Target, a PIN domain-containing nucleic-acid-binding protein from Planctomycetia (possibly one domain of it): MNAVDTNVLVYVVDAEEPVKQKKAIELLDGLAKASVQTVLLWQAAAEFLRCMRRWEAAGRITRDNTEAYLRQLDAMFEYVYPVRQILDVALDLSSRYSLSHCDSVLLGACVHAGIQTLYTEDLDAKTTYDGVSIVNPFA

Starting design, a 67-residue minibinder: MRKRRRRVLRVLKYLIQMLMMSLMQVDLIYAQNNGDDDDDEVRDVKKFLRELKEEFEEEIEELEEEE

The two are predicted to dock like this:
Amino acid sequence: MNAVDTNVLVYVVDAEEPVKQKKAIELLDGLAKASVQTVLLWQAAAEFLRCMRRWEAAGRITRDNTEAYLRQLDAMFEYVYPVRQILDVALDLSSRYSLSHCDSVLLGACVHAGIQTLYTEDLDAKTTYDGVSIVNPFA
Amino acid sequence: MRKRRRRVLRVLKYLIQMLMMSLMQVDLIYAQNNGDDDDDEVRDVKKFLRELKEEFEEEIEELEEEE
Repeated sequence: MNAVDTNVLVYVVDAEEPVKQKKAIELLDGLAKASVQTVLLWQAAAEFLRCMRRWEAAGRITRDNTEAYLRQLDAMFEYVYPVRQILDVALDLSSRYSLSHCDSVLLGACVHAGIQTLYTEDLDAKTTYDGVSIVNPFA
Repeated sequence: MRKRRRRVLRVLKYLIQMLMMSLMQVDLIYAQNNGDDDDDEVRDVKKFLRELKEEFEEEIEELEEEE
């Protein structure tokens, strides 16, 4: 399975970053064609919503736009939901790697779900975290 | 094969919808950031997004022709 981080999802809808928007959209197109499924981690969806709510507060988008974006994510991805064991995996990762709290929980979800590749710009792209490969699609 | 093609078509159609929503918001986004944004910048961003949308529409047509 593949997964994408929150920033990838935000760039898909971010006209202020047209070059990164193109790269994110091209990534999702390529992942849809792959034989390996791409899933949506709950944490990535929750943080995407937080970003959309900030855009609403700034008047950049409407609540109707946010709801449409969520329905579009629902249509493009199967969700992977959190389980309590992810917290134990996250603590173990944080003891072995220099990770922020949010990154350790995200990677804990990836390791627990058996994610092979995580697409993100925020982690070391040359590091493998317990079988999870990091790819920066914007490099 | 038929299942993967349907997944690709579905993802492309929703990506196009997201691009259309971005196009509709470009004037609002650039006005909020600067109120005096250059019309050339807005035009260039819209052209970029339209060309990308057209690219995906062509891909949809190719996939549907293979059916």

The site is mostly helical, with hydrophobic target residues such as V13, I25, L28, Y69 and M76 alongside charged K22, D29 and K33. The binder's first helix supplies most of the interface, laying V11, Y14, L15, M18 and M21 against this surface. Its second helix meets the target from P18 to K33.

All structures and binding outcomes here come from computation, not measurement. Each mutant is made from the running best, initially the starting design, and compared with it.

## Mutant 1: Y14W and E55Q

Problem: With Y14W and E55Q, is binding to the target tightened or loosened?

Solution: Greatly loosened, by the look of the prediction. Binder Y14 rests against target Q72, A75 and M76, while binder E55 sits near the like-charged target E26. The mutant cannot be placed reliably on the target, so its contacts are unknown. Tryptophan may be too bulky here, but neither substitution is tested alone. Both are dropped.

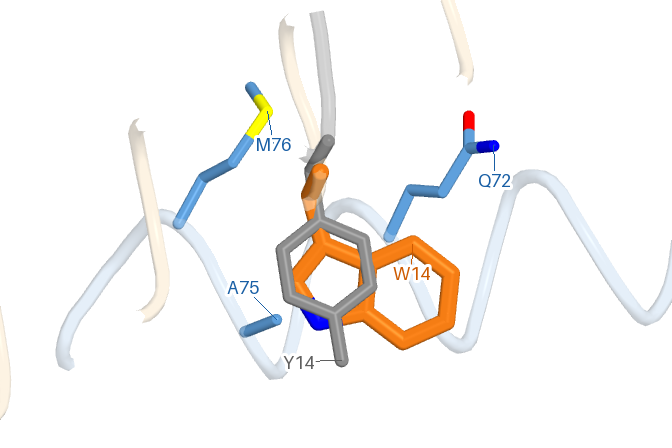
Y14W near target Q72, A75 and M76, with the old side chain gray, the new one orange and target residues blue. The close-ups each come from a single predicted structure, whose polar contacts are dashed; the text counts only contacts that most of the models share.

## Mutant 2: F56L and E59R

Problem: Would you rate F56L with E59R as positive, negative or null for affinity?

Solution: Strongly negative, as predicted, and neither is kept. On the binder's second helix, F56 covers target I25 and D29, while E59 forms a salt bridge with target K33 despite lying near target D29. Shrinking the first and reversing the charge of the second could undo this support, but the mutant's placement is too uncertain to tell.

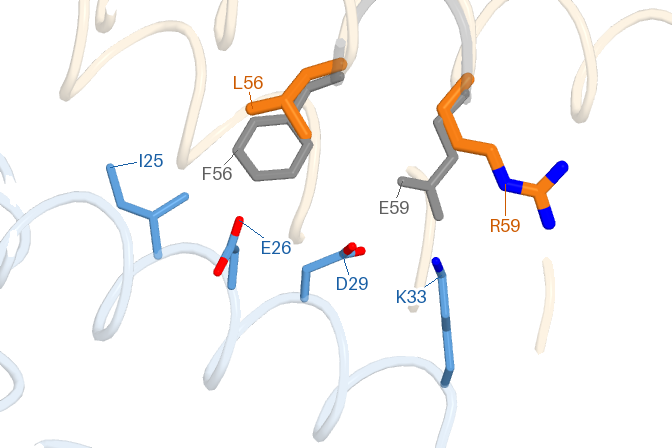
F56L and E59R laid onto the earlier pose, beside target I25, E26, D29 and K33.

## Mutant 3: Y14A

Problem: Can I order Y14A without worrying about losing binding?

Solution: Yes, binding is predicted to improve greatly. Alanine still touches target Q72 and M76 but gives up A75, and binder Q17 trades its hydrogen bond to target Q72 for packing. Removing the large ring plausibly lets the first helix settle more comfortably against the target helix. This mutant becomes the running best.

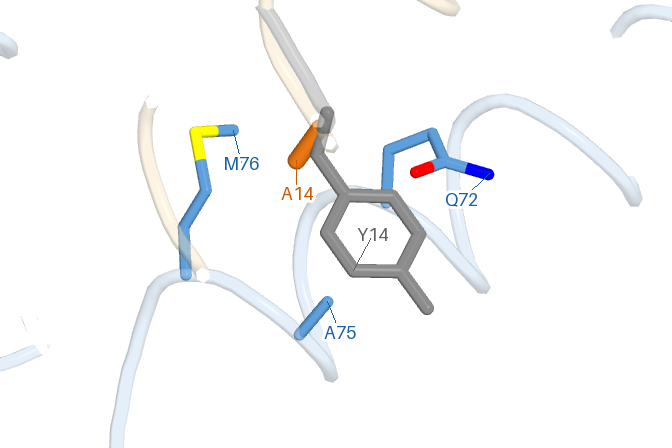
Y14A with target Q72, A75 and M76.

## Mutant 4: L19Y

Problem: Could you advise me whether L19Y weakens or strengthens the binder's grip?

Solution: It sharply weakens the predicted grip. Leucine touches target I25, and tyrosine reaches target Q21 as well. Contacts shift elsewhere: some form with target V12, V13 and D29, while binder R4, I29 and L52 lose target S35, E16 and I25, respectively. The larger ring may disturb the overall fit, and leucine stays.

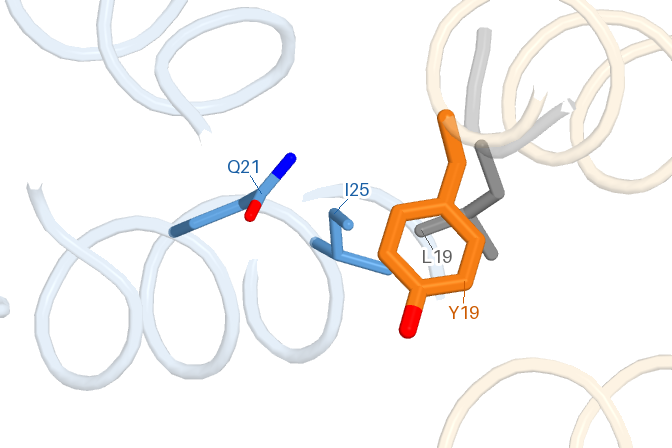
L19Y with target Q21 and I25.

## Mutant 5: F48Q and L52M

Problem: Imagine a binder differing from the running best only by F48Q and L52M. How would its affinity compare?

Solution: Its predicted affinity is higher. Binder F48 lies against target P18 and K22; glutamine keeps the K22 contact and hydrogen-bonds to the P18 backbone. Methionine, like leucine, touches target K22 and I25. The new hydrogen bond or methionine's flexibility may help, but their effects cannot be separated. Both join Y14A in the running best.

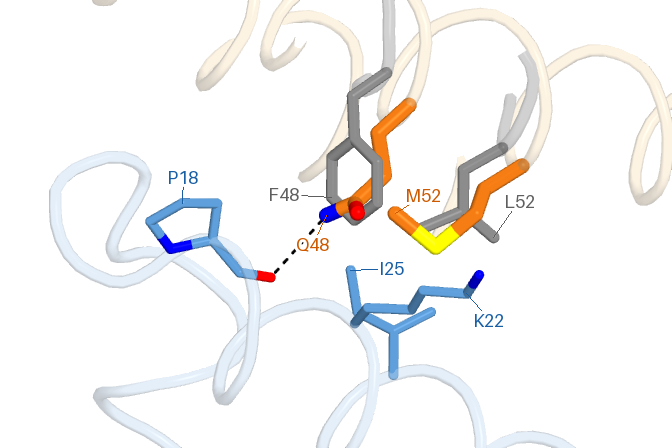
F48Q and L52M with target P18, K22 and I25.

## Mutant 6: V8R

Problem: Does V8R tighten or loosen binding?

Solution: It loosens modelled binding, so valine stays. Arginine retains valine's contact with target K33 and adds a salt bridge to target D29, but also brings a positive charge close to that lysine. Among other shifts, binder Q48 loses its hydrogen bond to target P18. Repulsion and rearrangement may outweigh the salt bridge.

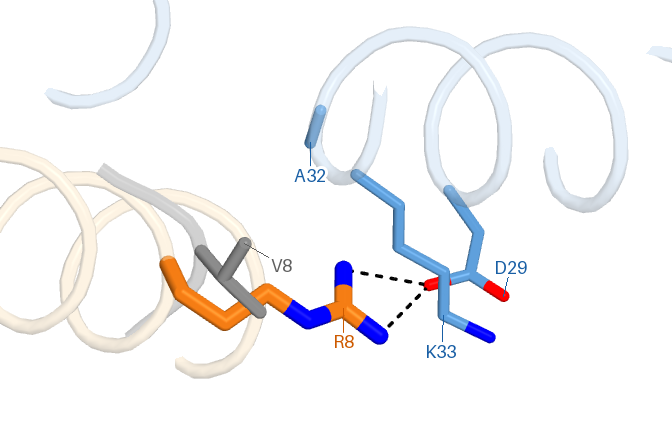
V8R with target D29, A32 and K33.

## Mutant 7: M21V

Problem: Is M21V positive, negative or null for affinity?

Solution: Most likely null, according to the prediction. Binder M21 spans target N65, A68 and Y69, and the shorter valine lets go of A68. Methionine's extra reach seems dispensable, but with no gain, the running best stands.

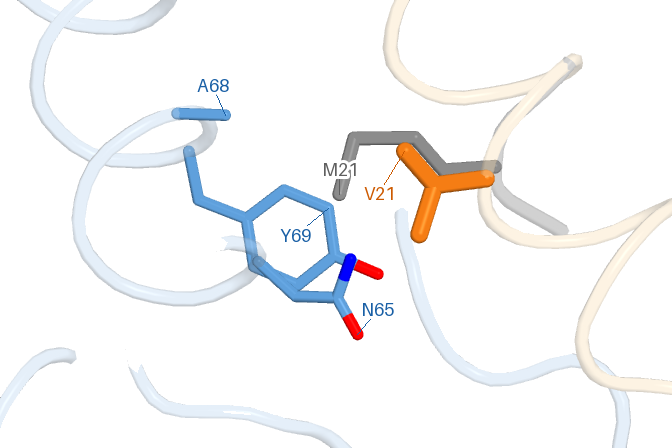
M21V with target N65, A68 and Y69.

## Mutant 8: V8I

Problem: Can I order V8I without sacrificing binding?

Solution: Yes, binding is expected to hold steady. Isoleucine leans on target K33 just as valine does. Both are branched and uncharged, which may explain why this exchange is tolerated where arginine is not. It is not carried forward.

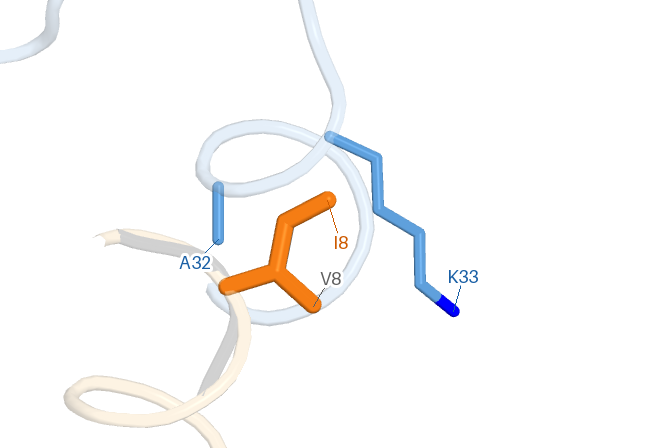
V8I with target A32 and K33.

## Mutant 9: M52I

Problem: Would you say M52I weakens or strengthens the grip?

Solution: Neither; the computed grip is essentially unchanged. Isoleucine keeps methionine's contact with target K22 but loses target I25, as does binder L15. Reaching that residue from binder position 52 appears optional. The running best retains methionine.

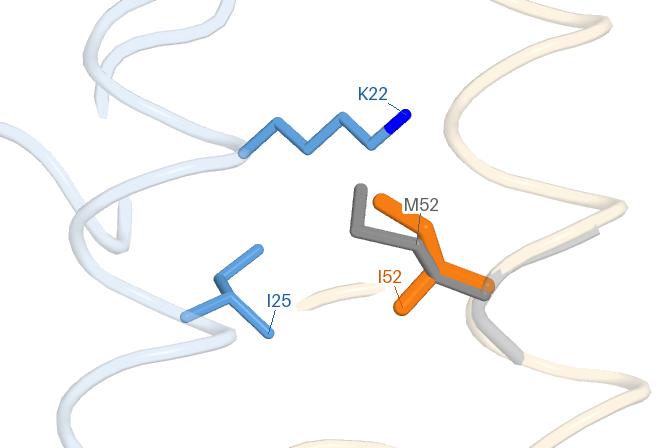
M52I with target K22 and I25.

## Mutant 10: L15A and L28F

Problem: Suppose the binder acquires only L15A and L28F. How would its affinity compare?

Solution: Predicted affinity is lower, and the pair is discarded. Binder L15 nestles among target I25, L28, D29 and M76, whereas alanine reaches only I25. Binder L28 merely grazes target R60, while phenylalanine lies against both G59 and R60. Lost hydrophobic packing at binder position 15 is a plausible cause, though this mutant does not isolate it.

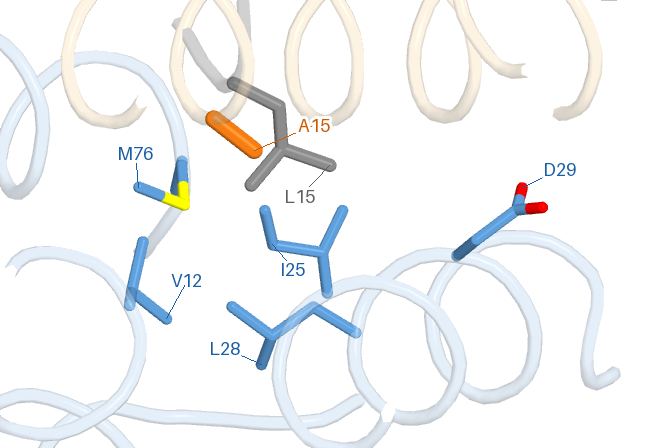
L15A with target V12, I25, L28, D29 and M76.

## Mutant 11: S22V and E61R

Problem: With S22V and E61R, is binding tightened or loosened?

Solution: Seemingly neither, in the model. Binder position 22 exchanges a hydrogen bond to target Q21 for packing against target V13, perhaps an even trade. Binder position 61 has no lasting target contact with either charge. Neither substitution is adopted.

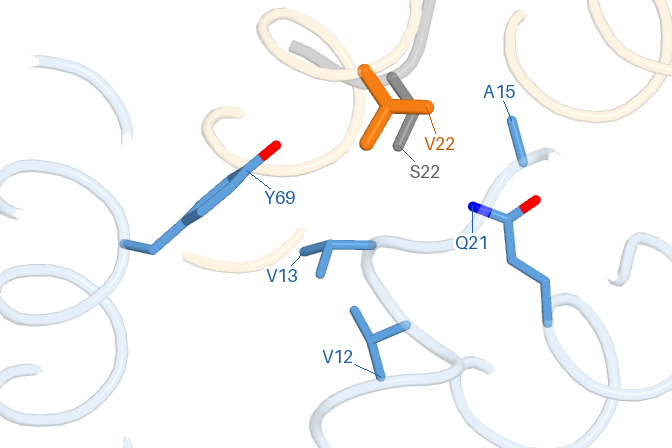
S22V with target V12, V13, A15, Q21 and Y69.

## Mutant 12: Q25E

Problem: How would you rate Q25E for affinity: positive, negative or null?

Solution: Null is the prediction. Binder Q25 hydrogen-bonds to target Y69, and glutamate does the same. Either side chain can accept a bond from the tyrosine hydroxyl, and the added charge seems to matter little. Glutamine stays.

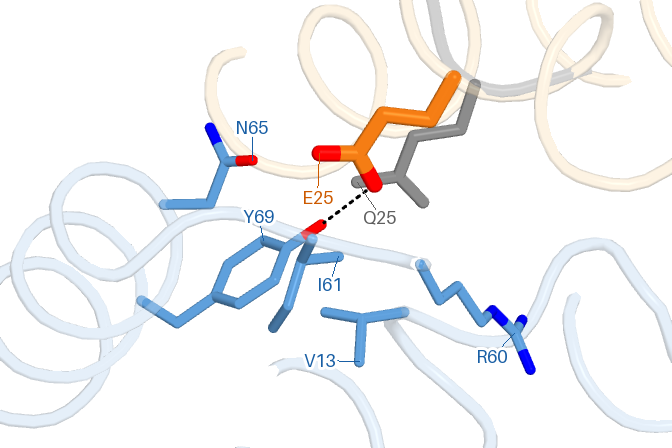
Q25E with target V13, R60, I61, N65 and Y69.

## Mutant 13: M21V and V26L

Problem: Can I order M21V with V26L and still keep binding?

Solution: Yes, predicted binding holds steady. Valine at binder position 21 keeps target Y69 but loses N65 and A68, while leucine at 26 firms up a glancing contact with target A15. Binder Q25 also loses its hydrogen bond to target Y69. This end of the interface appears forgiving, and the running best is unchanged.

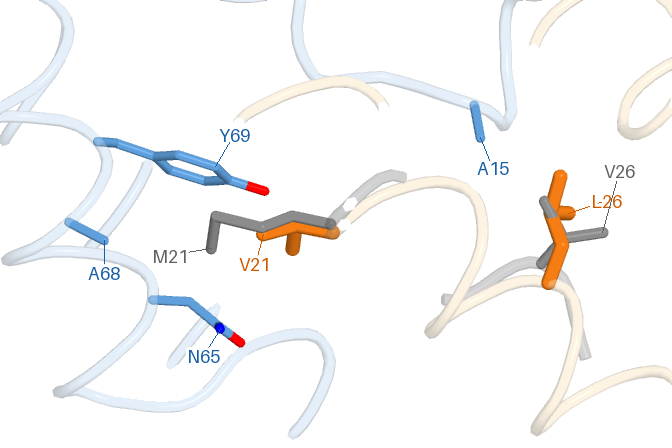
M21V and V26L with target A15, N65, A68 and Y69.

## Mutant 14: R7I and E59Y

Problem: Could you tell me whether R7I with E59Y weakens or strengthens the grip?

Solution: The pair greatly weakens the modelled grip and is dropped. Binder R7 hydrogen-bonds to the backbone of target A32 and A34, and binder E59 pairs with target K33. Isoleucine's side chain cannot form hydrogen bonds, and tyrosine lacks glutamate's charge. Either loss could matter, but no dependable binding arrangement emerges to show what happens.

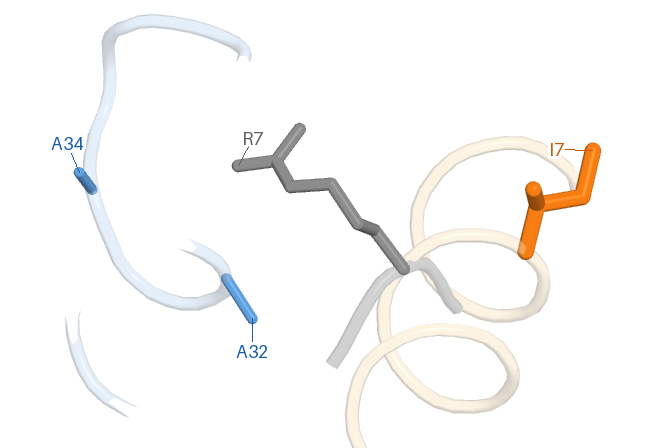
R7I laid onto the earlier pose, beside target A32 and A34.

## Mutant 15: R4E and L19V

Problem: Picture the running best with only R4E and L19V changed. How would its affinity compare?

Solution: Predicted affinity is comparable. Binder R4 touches target S35, whereas glutamate finds no stable partner. Valine only brushes target I25, which binder L19 packs against. Neither contact seems essential, and position 19 apparently accepts a smaller side chain more readily than a bulky ring. The pair is not kept.

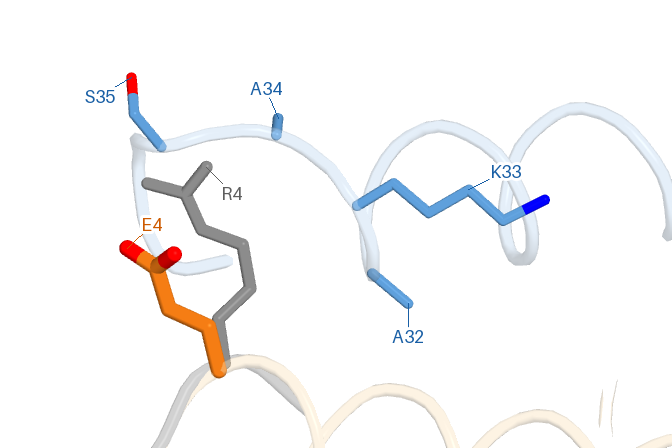
R4E with target A32, K33, A34 and S35.

## Mutant 16: S22V

Problem: With S22V alone, is binding tightened or loosened?

Solution: Neither, by the look of the prediction. Serine's hydrogen bond to target Q21 gives way to nonpolar contact with target V13 and A15. Binder M18 gains target L73, while binder L15 loses target I25, L28 and D29. Gains and losses may cancel, and serine remains.

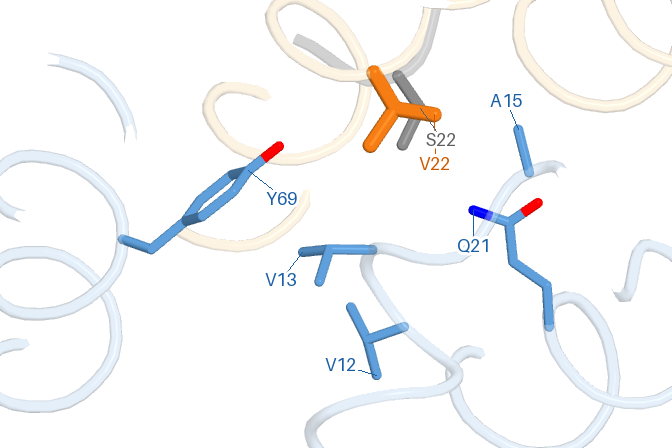
S22V beside target V12, V13, A15, Q21 and Y69.

## Mutant 17: E66A

Problem: Does E66A rate as positive, negative or null for affinity?

Solution: Null, as computed. Binder position 66 lies near the end of the second helix, where neither glutamate nor alanine engages the target consistently, so there is probably little to gain or lose. The running best stands.

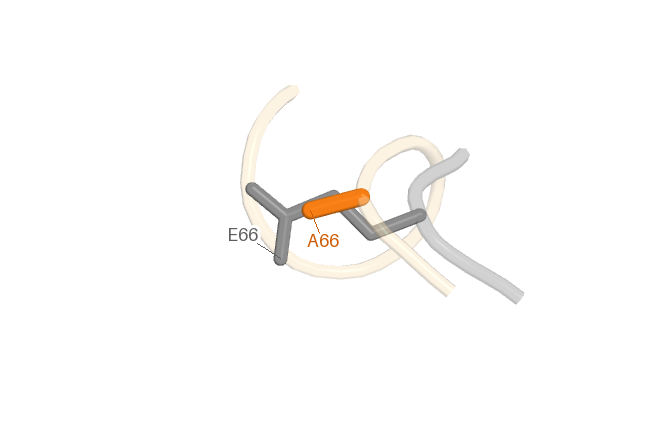
E66A, with no target residue close enough to draw.

## Mutant 18: K13L

Problem: Can I order K13L without worrying about losing binding?

Solution: No, predicted binding drops steeply. Neither lysine nor leucine at binder position 13 keeps a steady contact with the target, yet the mutant docks differently. The local contacts do not explain this result. Lysine stays.

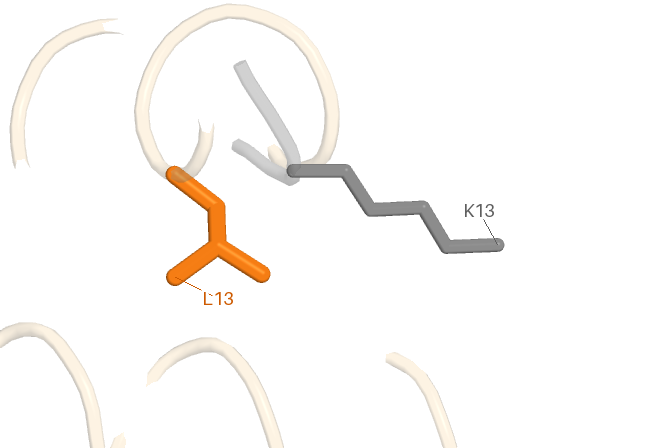
K13L with the old binder laid onto the new pose and no target residue close enough to draw.

## Mutant 19: V8I and L9I

Problem: Could you advise me whether V8I with L9I weakens or strengthens the grip?

Solution: Neither; the predicted grip is about the same. Binder position 8 still touches target K33, position 9 has no consistent target partner before or after, and binder R10 adds packing against target A75. These conservative exchanges seem to disturb little, and neither is retained.

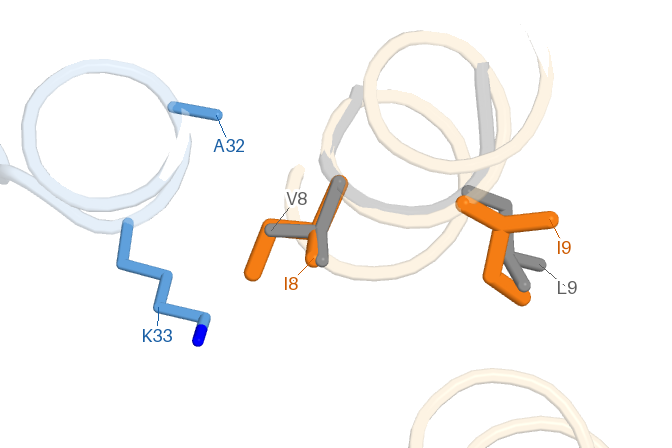
V8I and L9I with target A32 and K33.

## What the target wants

The best design overall is mutant 5, which carries Y14A, F48Q and L52M. It is predicted to bind far better than the starting design, and its interface is modelled with confidence.

Final sequence: MRKRRRRVLRVLKALIQMLMMSLMQVDLIYAQNNGDDDDDEVRDVKKQLREMKEEFEEEIEELEEEE

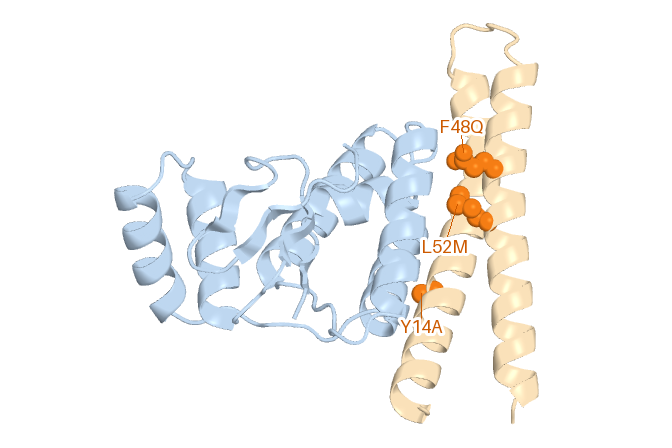
The final complex, with the target pale blue, the binder pale orange and the side chains changed by Y14A, F48Q and L52M as orange spheres.

The predictions favor a hydrophobic face on the binder's first helix, where V11, L15 and M18 cover the target around V13, I25, A32, Y69 and M76. The clearest lesson is a small side chain at binder position 14, facing target Q72 and M76. On the second helix, they favor binder Q48, which hydrogen-bonds to the target P18 backbone, together with methionine or isoleucine at 52.

They also favor keeping binder R7 for backbone hydrogen bonds, L15 and F56 for packing, and E59 for its salt bridge to target K33, although each is changed only alongside another substitution. Binder V11 and M18 are never varied, so their importance rests on contacts alone. Binder positions 21, 22, 25 and 26 tolerate the modest changes tried, and position 8 suits valine or isoleucine.

In the binder, the predictions argue against a bulky ring at 14 or 19, arginine at 8, and leucine in place of K13, even though that lysine has no steady partner on the target.